# Editing a nanobody against a polyketide synthase dehydratase domain protein

The target was a polyketide synthase dehydratase domain-containing protein from Lentisphaerota.

Target sequence, possibly a single domain of the protein: MKMNECVSIIGEELRSRIAGLRQTGEGEYSCTMDFDPAFRGFEGHFEGNPIVPGVCLIETARVAAETILGKSLETLIVTNCRFRRPVMASEQAAVKIRLQKLEETRWKVKADIRVGNDICAQLQLKAAEL

Starting nanobody, numbered sequentially rather than by an antibody scheme: DVQLVESGGGLVQAGGSLRVSCAASGRPLGDYSVGWFRQAPGKEREFVAAIYWIAGTTYYADSVKGRFTISRDSAKNTVYLQMNSLKPEDTAVYYCAAVRNPRPGYYGRPDIYDYWGQGTQVTVSS

This is the structural model for those sequences.
């Protein structure tokens, strides 16, 4: 089983569920993400109210950045990743994205993921345009 | 649902300029990509230009690059296509189209767009 193939399938599902995407400041954006229990990325993990896997939260950051920029991105490295509280599959997450261009085709992506007032994840990755 | 209405088409002499508009109603275009396509008689619909609303990233067909500019006005929920240095071969019905959260790189494919306007005729006389 290849991790990248599973992440790519999850990426397509996540893109379809981004909502309310808007710019909130210079290089700063917000959206919501609905992790429905019927969400295809949880196949094989559907038990009551399953926890959203951390890889799905990381992929959310990449997919949001792609959608914002209108450019294909590949994650080069996750440089910081803190999971403070699980996100349940039935919860709607608020996602704040900060984008910073590093080089001609490279980006730093910072994502803060919340459910209500709860900080759930704080993510930082570097990505390259494909 | 998003409803798209094009306007601003007409007759213009070669070398002239024209701006067509695509007004959207039903919902804001905030997480949409909007494309302009055109179709000349007897030809297939071809890609002209696209804009990703949030970051304003734009893409153009090679045949119009440097002559056409796509832009947006968030307050009016409207996309524009400014067409300069028009040629007779630009004569076509111009359609706007929209799709939510599109996969990058797919902007030139008509089959990905969920919403289409009825089109506006642009005629460039020699």
């Amino acid at each position: 089983m290849k991790m990248n193939e599973c992440v790519s399938i999850i990426g397509e599902e996540l893109r379809s569920r981004i909502a309310g995407l808007r710019q909130t400041g210079e290089g700063e954006y917000s959206c919501t993400m609905d992790f429905d229990p019927a969400f295809r990325g949880f196949e094989g993990h559907f038990e009551g109210n399953p926890i959203v896997p951390g890889v799905c939260l990381i992929e959310t950051a990449r997919v949001a950045a792609e959608t914002i920029l209108g450019k294909s991105l590949e994650t080069l490295i996750v440089t910081n990743c803190r999971f403070r509280r699980p996100v349940m599959a039935s919860e709607q997450a608020a996602v704040k994205i900060r984008l910073q261009k590093l080089e001609e085709t490279r980006w730093k992506v910072k994502a803060d993921i919340r459910v209500g007032n709860d900080i759930c994840a704080q993510l930082q990755l570097k990505a390259a345009e494909l | 649902d998003v409803q798209l209405v094009e306007s601003g088409g007409g007759l213009v002499q070669a070398g002239g300029s024209l701006r067509v508009s695509c007004a959207a109603s039903g919902r804001p275009l905030g997480d949409y990509s909007v494309g302009w396509f055109r179709q000349a008689p007897g030809k297939e619909r071809e890609f002209v230009a696209a804009i990703y609303w949030i970051a304003g990233t734009t893409y153009y067909a090679d045949s119009v690059k440097g002559r056409f500019t796509i832009s947006r006005d968030s307050a009016k929920n409207t996309v524009y296509l400014q067409m300069n240095s028009l040629k007779p071969e630009d004569t076509a019905v111009y359609y706007c189209a929209a799709v939510r959260n599109p996969r990058p790189g797919y902007y030139g494919r008509p089959d990905i767009y969920d919403y289409w306007g009825q089109g506006t005729q642009v005629t460039v006389s020699s």

All structures and effects on binding described here were computed by a predictive model, not measured.

## 1. Threonine 57 to phenylalanine

In the starting design, Thr57 of the binder's CDR2 loop formed a hydrogen bond with the backbone of target Leu69. Changing it to phenylalanine was predicted to weaken binding greatly, and the starting design remained the running best.

The model could not place this variant on the target with confidence. Phenylalanine has no hydroxyl, and its ring was probably too large for a spot so near the target's backbone.

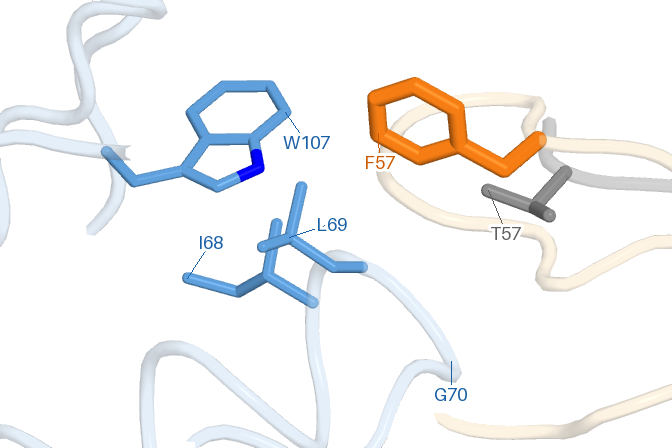
Threonine 57 to phenylalanine, with the old side chain in gray, the new one in orange, and target Ile68, Leu69, Gly70 and Trp107 in blue. Throughout, dashed lines are the polar contacts of just the one model drawn; the text follows the consensus of the predictions, so the two can differ.

## 2. Aspartate 31 to tryptophan

Binder Asp31, in CDR1, rested against target Leu21. With tryptophan in its place, the nanobody was far less likely to bind, by the model.

No reliable complex emerged. A neighbouring leucine can suit a hydrophobic partner, but there may have been no room for the bulky indole ring.

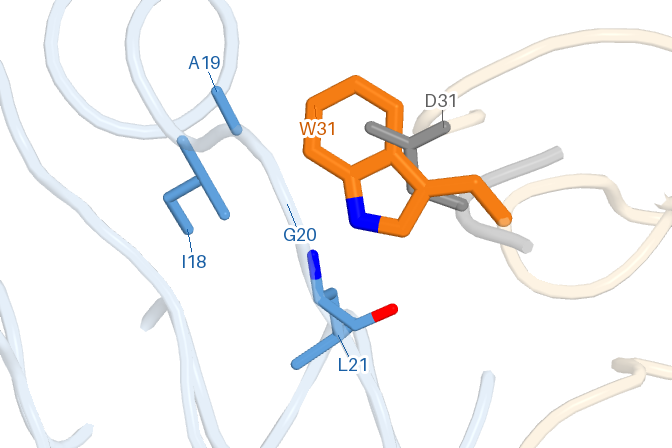
Aspartate 31 to tryptophan, shown with target Ile18, Ala19, Gly20 and Leu21.

## 3. Alanine 55 to glycine and proline 104 to alanine

This variant trimmed two binder residues. Ala55 in CDR2, which touched target Ile68 and Leu69, became glycine. Pro104 in CDR3, which lay against target Glu66, Gly70, Lys71 and Ser72, became alanine. Together the edits were expected to hurt badly.

The binder's position became uncertain. Each edit removed nonpolar surface and freed the backbone, which could have loosened the loops, but their effects could not be separated.

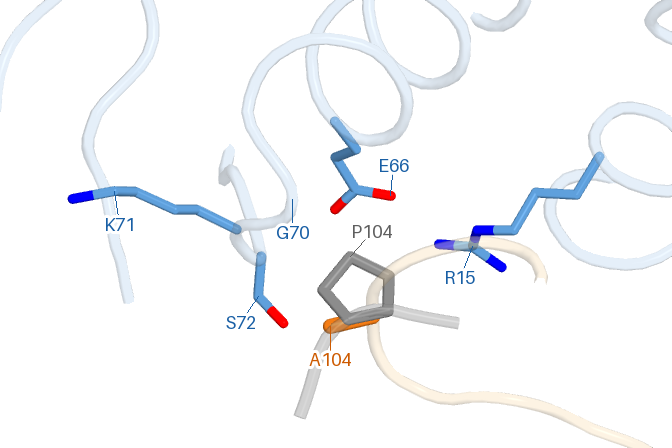
Proline 104 to alanine, shown with target Arg15, Glu66, Gly70, Lys71 and Ser72.

## 4. Threonine 57 to histidine

Histidine replaced binder Thr57, the hydrogen-bond partner of the target's Leu69 backbone. Predicted binding fell sharply.

The model again found no trustworthy arrangement. Histidine can form hydrogen bonds, yet it fared like phenylalanine. This suggested that polarity was not enough, and that threonine's compact shape mattered.

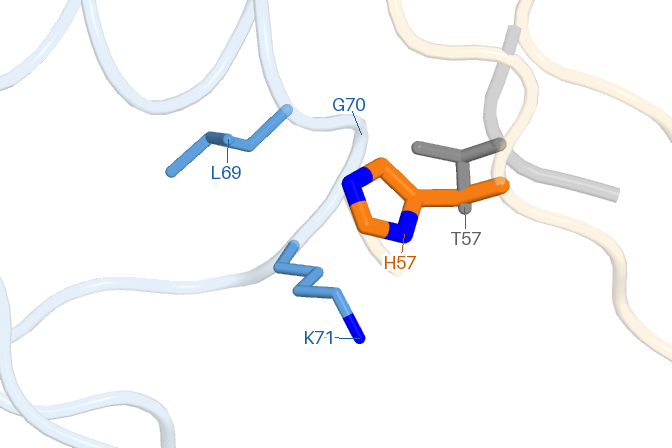
Threonine 57 to histidine, with target Leu69, Gly70 and Lys71.

## 5. Tyrosine 59 to methionine

Binder Tyr59, in CDR2, made a hydrogen bond to the backbone of target Gly70. The edit to methionine was predicted to weaken binding and was not kept.

Met59 had no lasting contact with the target. Elsewhere, binder Ile54 gained contact with target Gln23, while binder Asn101 lost it with target Thr67. The likeliest cost was the hydrogen bond, since methionine has no equivalent of tyrosine's hydroxyl.

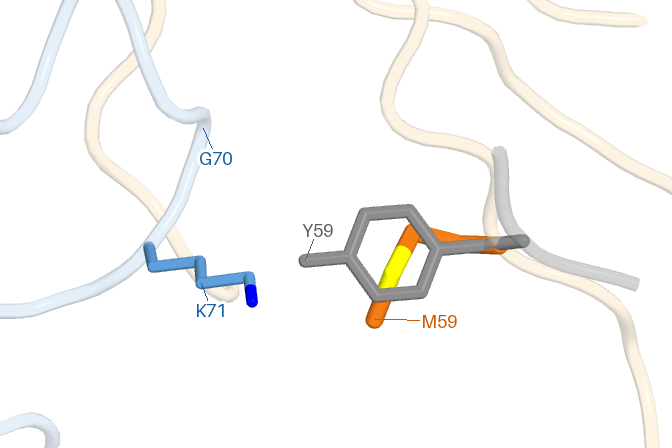
Tyrosine 59 to methionine, with target Gly70 and Lys71.

## 6. Isoleucine 54 to leucine and proline 104 to serine

Binder Ile54, a CDR2 residue nestled among target Leu21, Arg22, Tyr29 and Ile68, became leucine. Binder Pro104, against target Glu66, Gly70, Lys71 and Ser72, became serine. The pair left predicted binding about the same, and the starting design stayed the running best.

Leu54 lost the contact with target Tyr29. Ser104 gave up target Glu66 and Gly70 but still touched Lys71 and Ser72, hydrogen-bonding to the latter's backbone and side chain. Binder Asn101 left target Thr67, gaining a backbone hydrogen bond to Arg15 and contact with Ile18. The new polar bonds may have offset the lost packing.

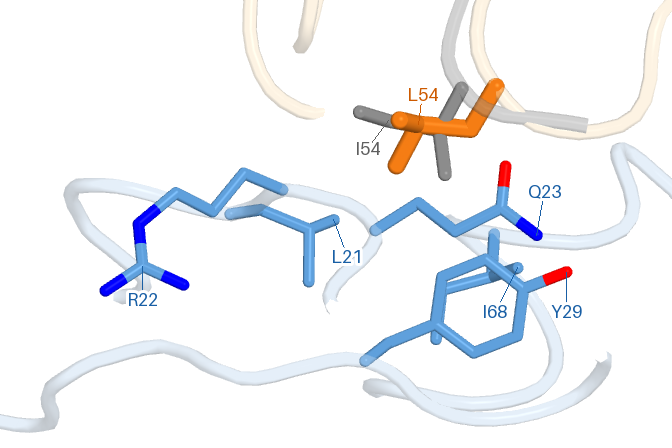
Isoleucine 54 to leucine, with target Leu21, Arg22, Gln23, Tyr29 and Ile68.

## 7. Glycine 30 to glutamine

Binder Gly30, in CDR1, only grazed target Leu21. Glutamine here was predicted to strengthen binding, and this variant became the running best.

Gln30 merely brushed target Leu21 and Arg22. Binder Asn101 traded target Thr67 for Ile18 as a packing partner, and binder Ile54 lost touch with target Arg22. These small shifts did not explain the gain.

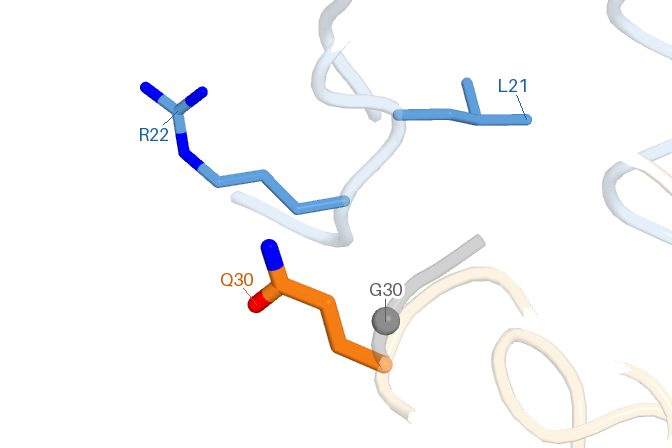
Glycine 30 to glutamine, with target Leu21 and Arg22.

## 8. Tyrosine 52 to phenylalanine

Binder Tyr52, in CDR2, lay against target Gly70. With phenylalanine there, the nanobody was about as likely to bind as the running best, by the model, and the edit was not carried forward.

Phe52 kept the Gly70 contact, and binder Asn101 regained target Thr67. The tyrosine hydroxyl apparently contributed little.

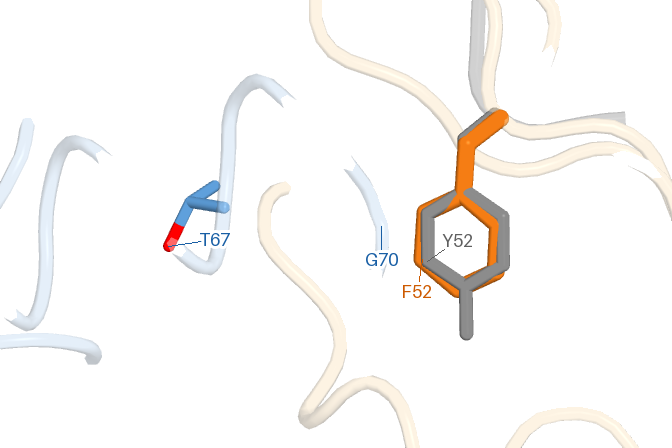
Tyrosine 52 to phenylalanine, with target Thr67 and Gly70.

## 9. Asparagine 101 to serine

Binder Asn101, in CDR3, hydrogen-bonded to the target backbone at Arg15 and Ile18 and also leaned on Ile18. Shortening it to serine was expected to hurt severely.

Ser101 made only glancing contact with target Arg15 and Thr67, and neighbouring binder Arg100 lost its hydrogen bond to the Ile18 backbone. Serine was probably too short to reach the groups that the asparagine amide had engaged.

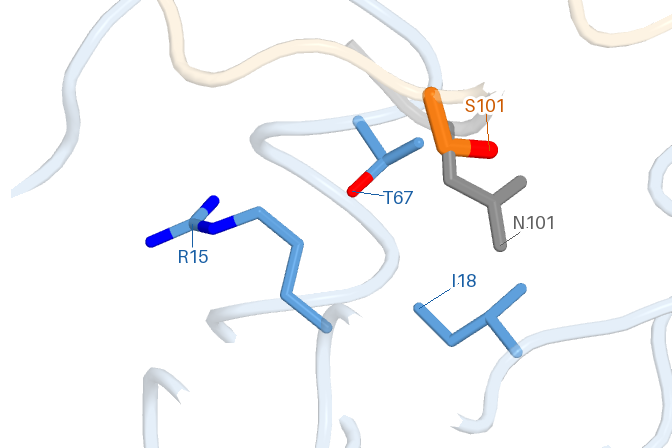
Asparagine 101 to serine, with target Arg15, Ile18 and Thr67.

## 10. Tyrosine 52 to arginine

Arginine replaced binder Tyr52, which sat against target Gly70. The model rated this variant more likely to bind, so Arg52 joined Gln30 in the running best.

Arg52 kept the Gly70 contact and added a hydrogen bond to the backbone of target Thr67. Binder Asp31 switched from resting on target Leu21 to hydrogen-bonding with its backbone, while binder Ile54 and Thr57 picked up target Arg22 and Lys71, respectively. Hydrogen bonds from binder Ala55 and Asn101 to the target backbone at Ile68 and Arg15 were lost.

Arginine's long, flexible side chain plausibly delivered a donor to a backbone carbonyl that neither aromatic residue had engaged, though the wider rearrangement may also have contributed.

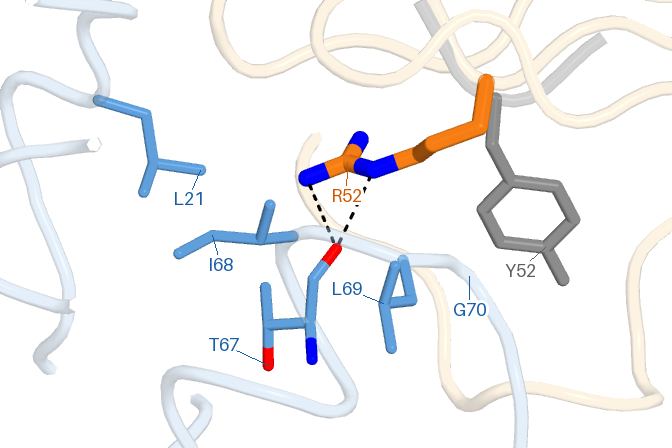
Tyrosine 52 to arginine, with target Leu21, Thr67, Ile68, Leu69 and Gly70.

## 11. Isoleucine 54 to leucine

Binder Ile54, in contact with target Leu21, Arg22, Tyr29 and Ile68, became leucine, this time as the only edit. The change was predicted to weaken binding.

Leu54 touched the same residues. Binder Gln30 settled against target Arg22, but binder Asp31 lost its hydrogen bond to the Leu21 backbone. Leucine branches farther from the backbone than isoleucine, and that shape may have fitted less well. In variant 6, the accompanying serine could have masked such a cost.

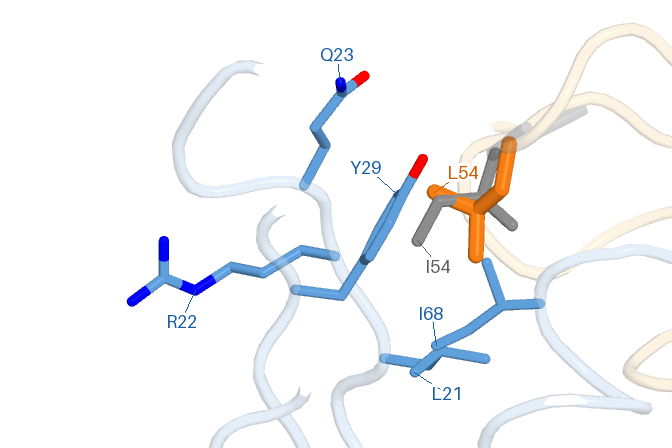
Isoleucine 54 to leucine, shown among target Leu21, Arg22, Gln23, Tyr29 and Ile68.

## 12. Glycine 105 to aspartate and glycine 108 to tyrosine

Neither of these glycines in the binder's CDR3 touched the target consistently. Changing Gly105 to aspartate and Gly108 to tyrosine was expected to help, and both edits entered the running best.

Asp105 just skimmed target Ser72, and Tyr108 made no persistent contact. Binder Arg52 and Arg103 gained packing against target Thr67 and Glu12, respectively. Replacing flexible glycines may have steadied the loop, but neither edit could be credited alone.

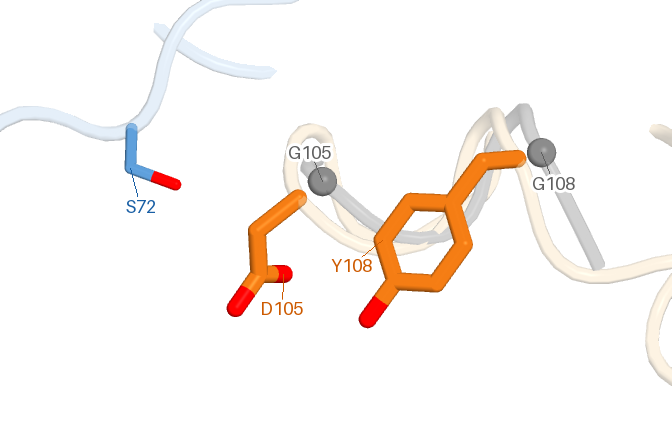
Glycine 105 to aspartate and glycine 108 to tyrosine, with target Ser72.

## 13. Proline 104 to lysine

Binder Pro104, seated against target Glu66, Gly70, Lys71 and Ser72, became lysine. By the model, this made the nanobody much less likely to bind.

Lys104 formed a salt bridge with Glu66 and kept the other partners, so the contacts did not account for the loss. Perhaps a long, mobile side chain could not substitute for proline's compact ring, even with a complementary charge.

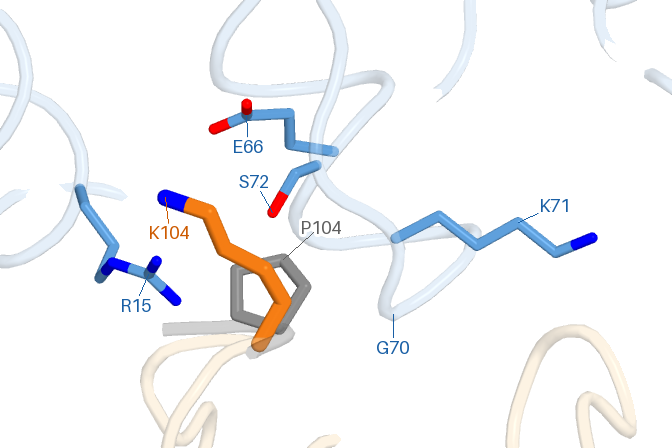
Proline 104 to lysine, with target Arg15, Glu66, Gly70, Lys71 and Ser72.

## 14. Isoleucine 54 to leucine

With Asp105 and Tyr108 now in the binder, leucine again replaced Ile54, which still touched target Leu21, Arg22, Tyr29 and Ile68. The edit was expected to hurt.

Leu54 retained those partners. Binder Gln30 gained packing against target Arg22, while binder Ala55 lost it against target Ile68. The repeated outcome supported the inference that this site was sensitive to shape as well as hydrophobicity.

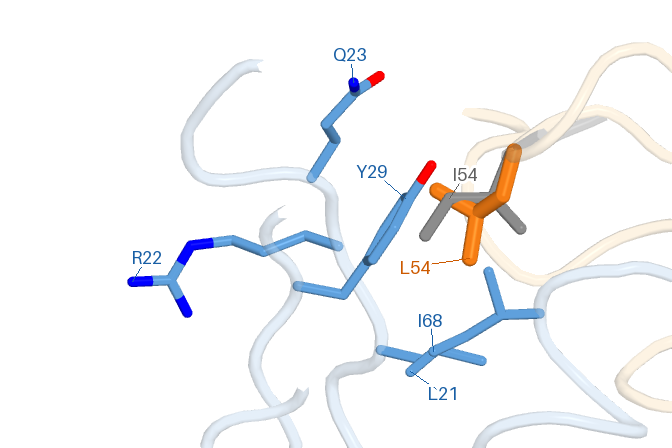
Isoleucine 54 to leucine, drawn with target Leu21, Arg22, Gln23, Tyr29 and Ile68.

## 15. Proline 104 to glycine

Glycine replaced binder Pro104, removing the ring that met target Glu66, Gly70, Lys71 and Ser72. The model predicted much weaker binding.

Gly104 made only faint contact with Gly70, Lys71 and Ser72. Next door, binder Arg103 lost its packing and its salt bridge with target Glu12. Glycine probably left a gap and let the loop move, spreading the damage to its neighbour.

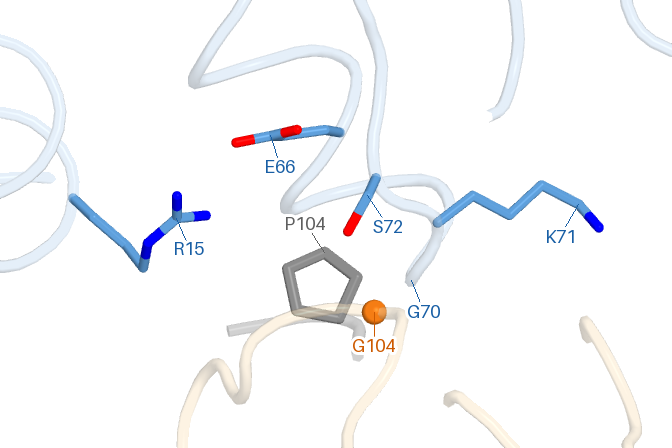
Proline 104 to glycine, with target Arg15, Glu66, Gly70, Lys71 and Ser72.

## 16. Aspartate 31 to glutamate

Binder Asp31, hydrogen-bonded to the backbone of target Leu21, was lengthened to glutamate. The edit was expected to make little difference, and the running best kept aspartate.

Glu31 lay against target Gly20 and Leu21 without the hydrogen bond. It preserved the charge and added far less bulk than tryptophan had, and its packing may have made up for the lost bond.

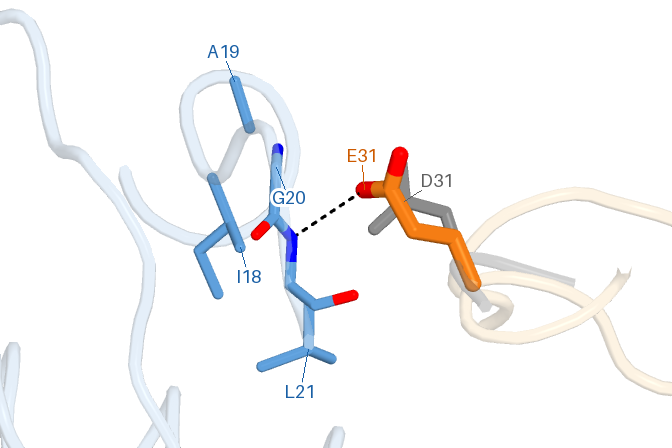
Aspartate 31 to glutamate, with target Ile18, Ala19, Gly20 and Leu21.

## 17. Aspartate 31 to glycine and proline 104 to methionine

Binder Asp31, bonded to the target's Leu21 backbone, became glycine, while binder Pro104, against target Glu66, Gly70, Lys71 and Ser72, became methionine. The combination was predicted to weaken binding greatly and was not kept.

The modelled complex was too uncertain to interpret. The outcome resembled that of lysine at position 104, but the loss of the Asp31 side chain could also have been responsible.

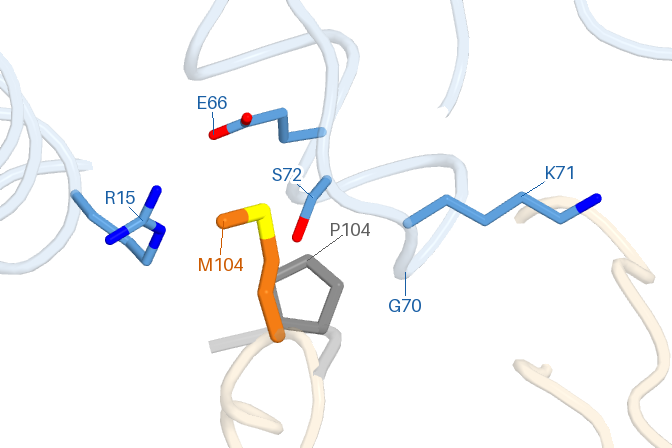
Proline 104 to methionine, with target Arg15, Glu66, Gly70, Lys71 and Ser72.

## The overall best design

Variant 12 was the overall best. It carried glycine 30 to glutamine, tyrosine 52 to arginine, glycine 105 to aspartate and glycine 108 to tyrosine. The model was confident in its interface and rated it far more likely to bind than the starting design.

Final sequence: DVQLVESGGGLVQAGGSLRVSCAASGRPLQDYSVGWFRQAPGKEREFVAAIRWIAGTTYYADSVKGRFTISRDSAKNTVYLQMNSLKPEDTAVYYCAAVRNPRPDYYYRPDIYDYWGQGTQVTVSS

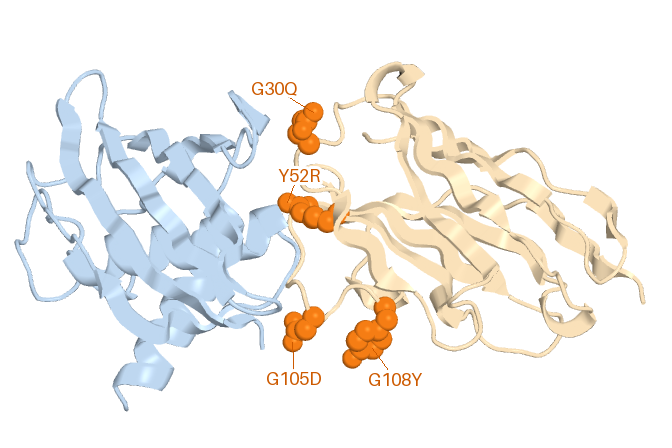
The whole final complex, with the target in pale blue, the binder in pale orange and the side chains that differ from the start as orange spheres.

## What this target wanted from a binder

The predictions favored a CDR2 that hydrogen-bonded to the target's backbone, with binder Arg52, Thr57 and Tyr59 reaching target Thr67, Leu69 and Gly70, respectively. That meant a long donor at 52, a small hydroxyl-bearing residue at 57 and a hydroxyl on a ring at 59. Beside them, binder Ile54 and Ala55 supplied nonpolar packing around target Ile68, with isoleucine preferred to leucine.

In CDR3, the model favored asparagine over serine at 101, although Asn101 ended up only resting against target Thr67. Binder Arg100 bonded to the target's Ile18 backbone, and binder Arg103 paired with target Glu12. Position 104 suited compact, rigid proline, and serine was tolerated in the one paired variant that included it. Glutamine at 30, and aspartate at 105 together with tyrosine at 108, were favored over glycines despite little direct contact.

The predictions argued against aromatic rings at binder position 57, methionine at 59, lysine or glycine at 104, and tryptophan at 31, where either acidic residue served. At position 104, even a new salt bridge did not make up for losing proline.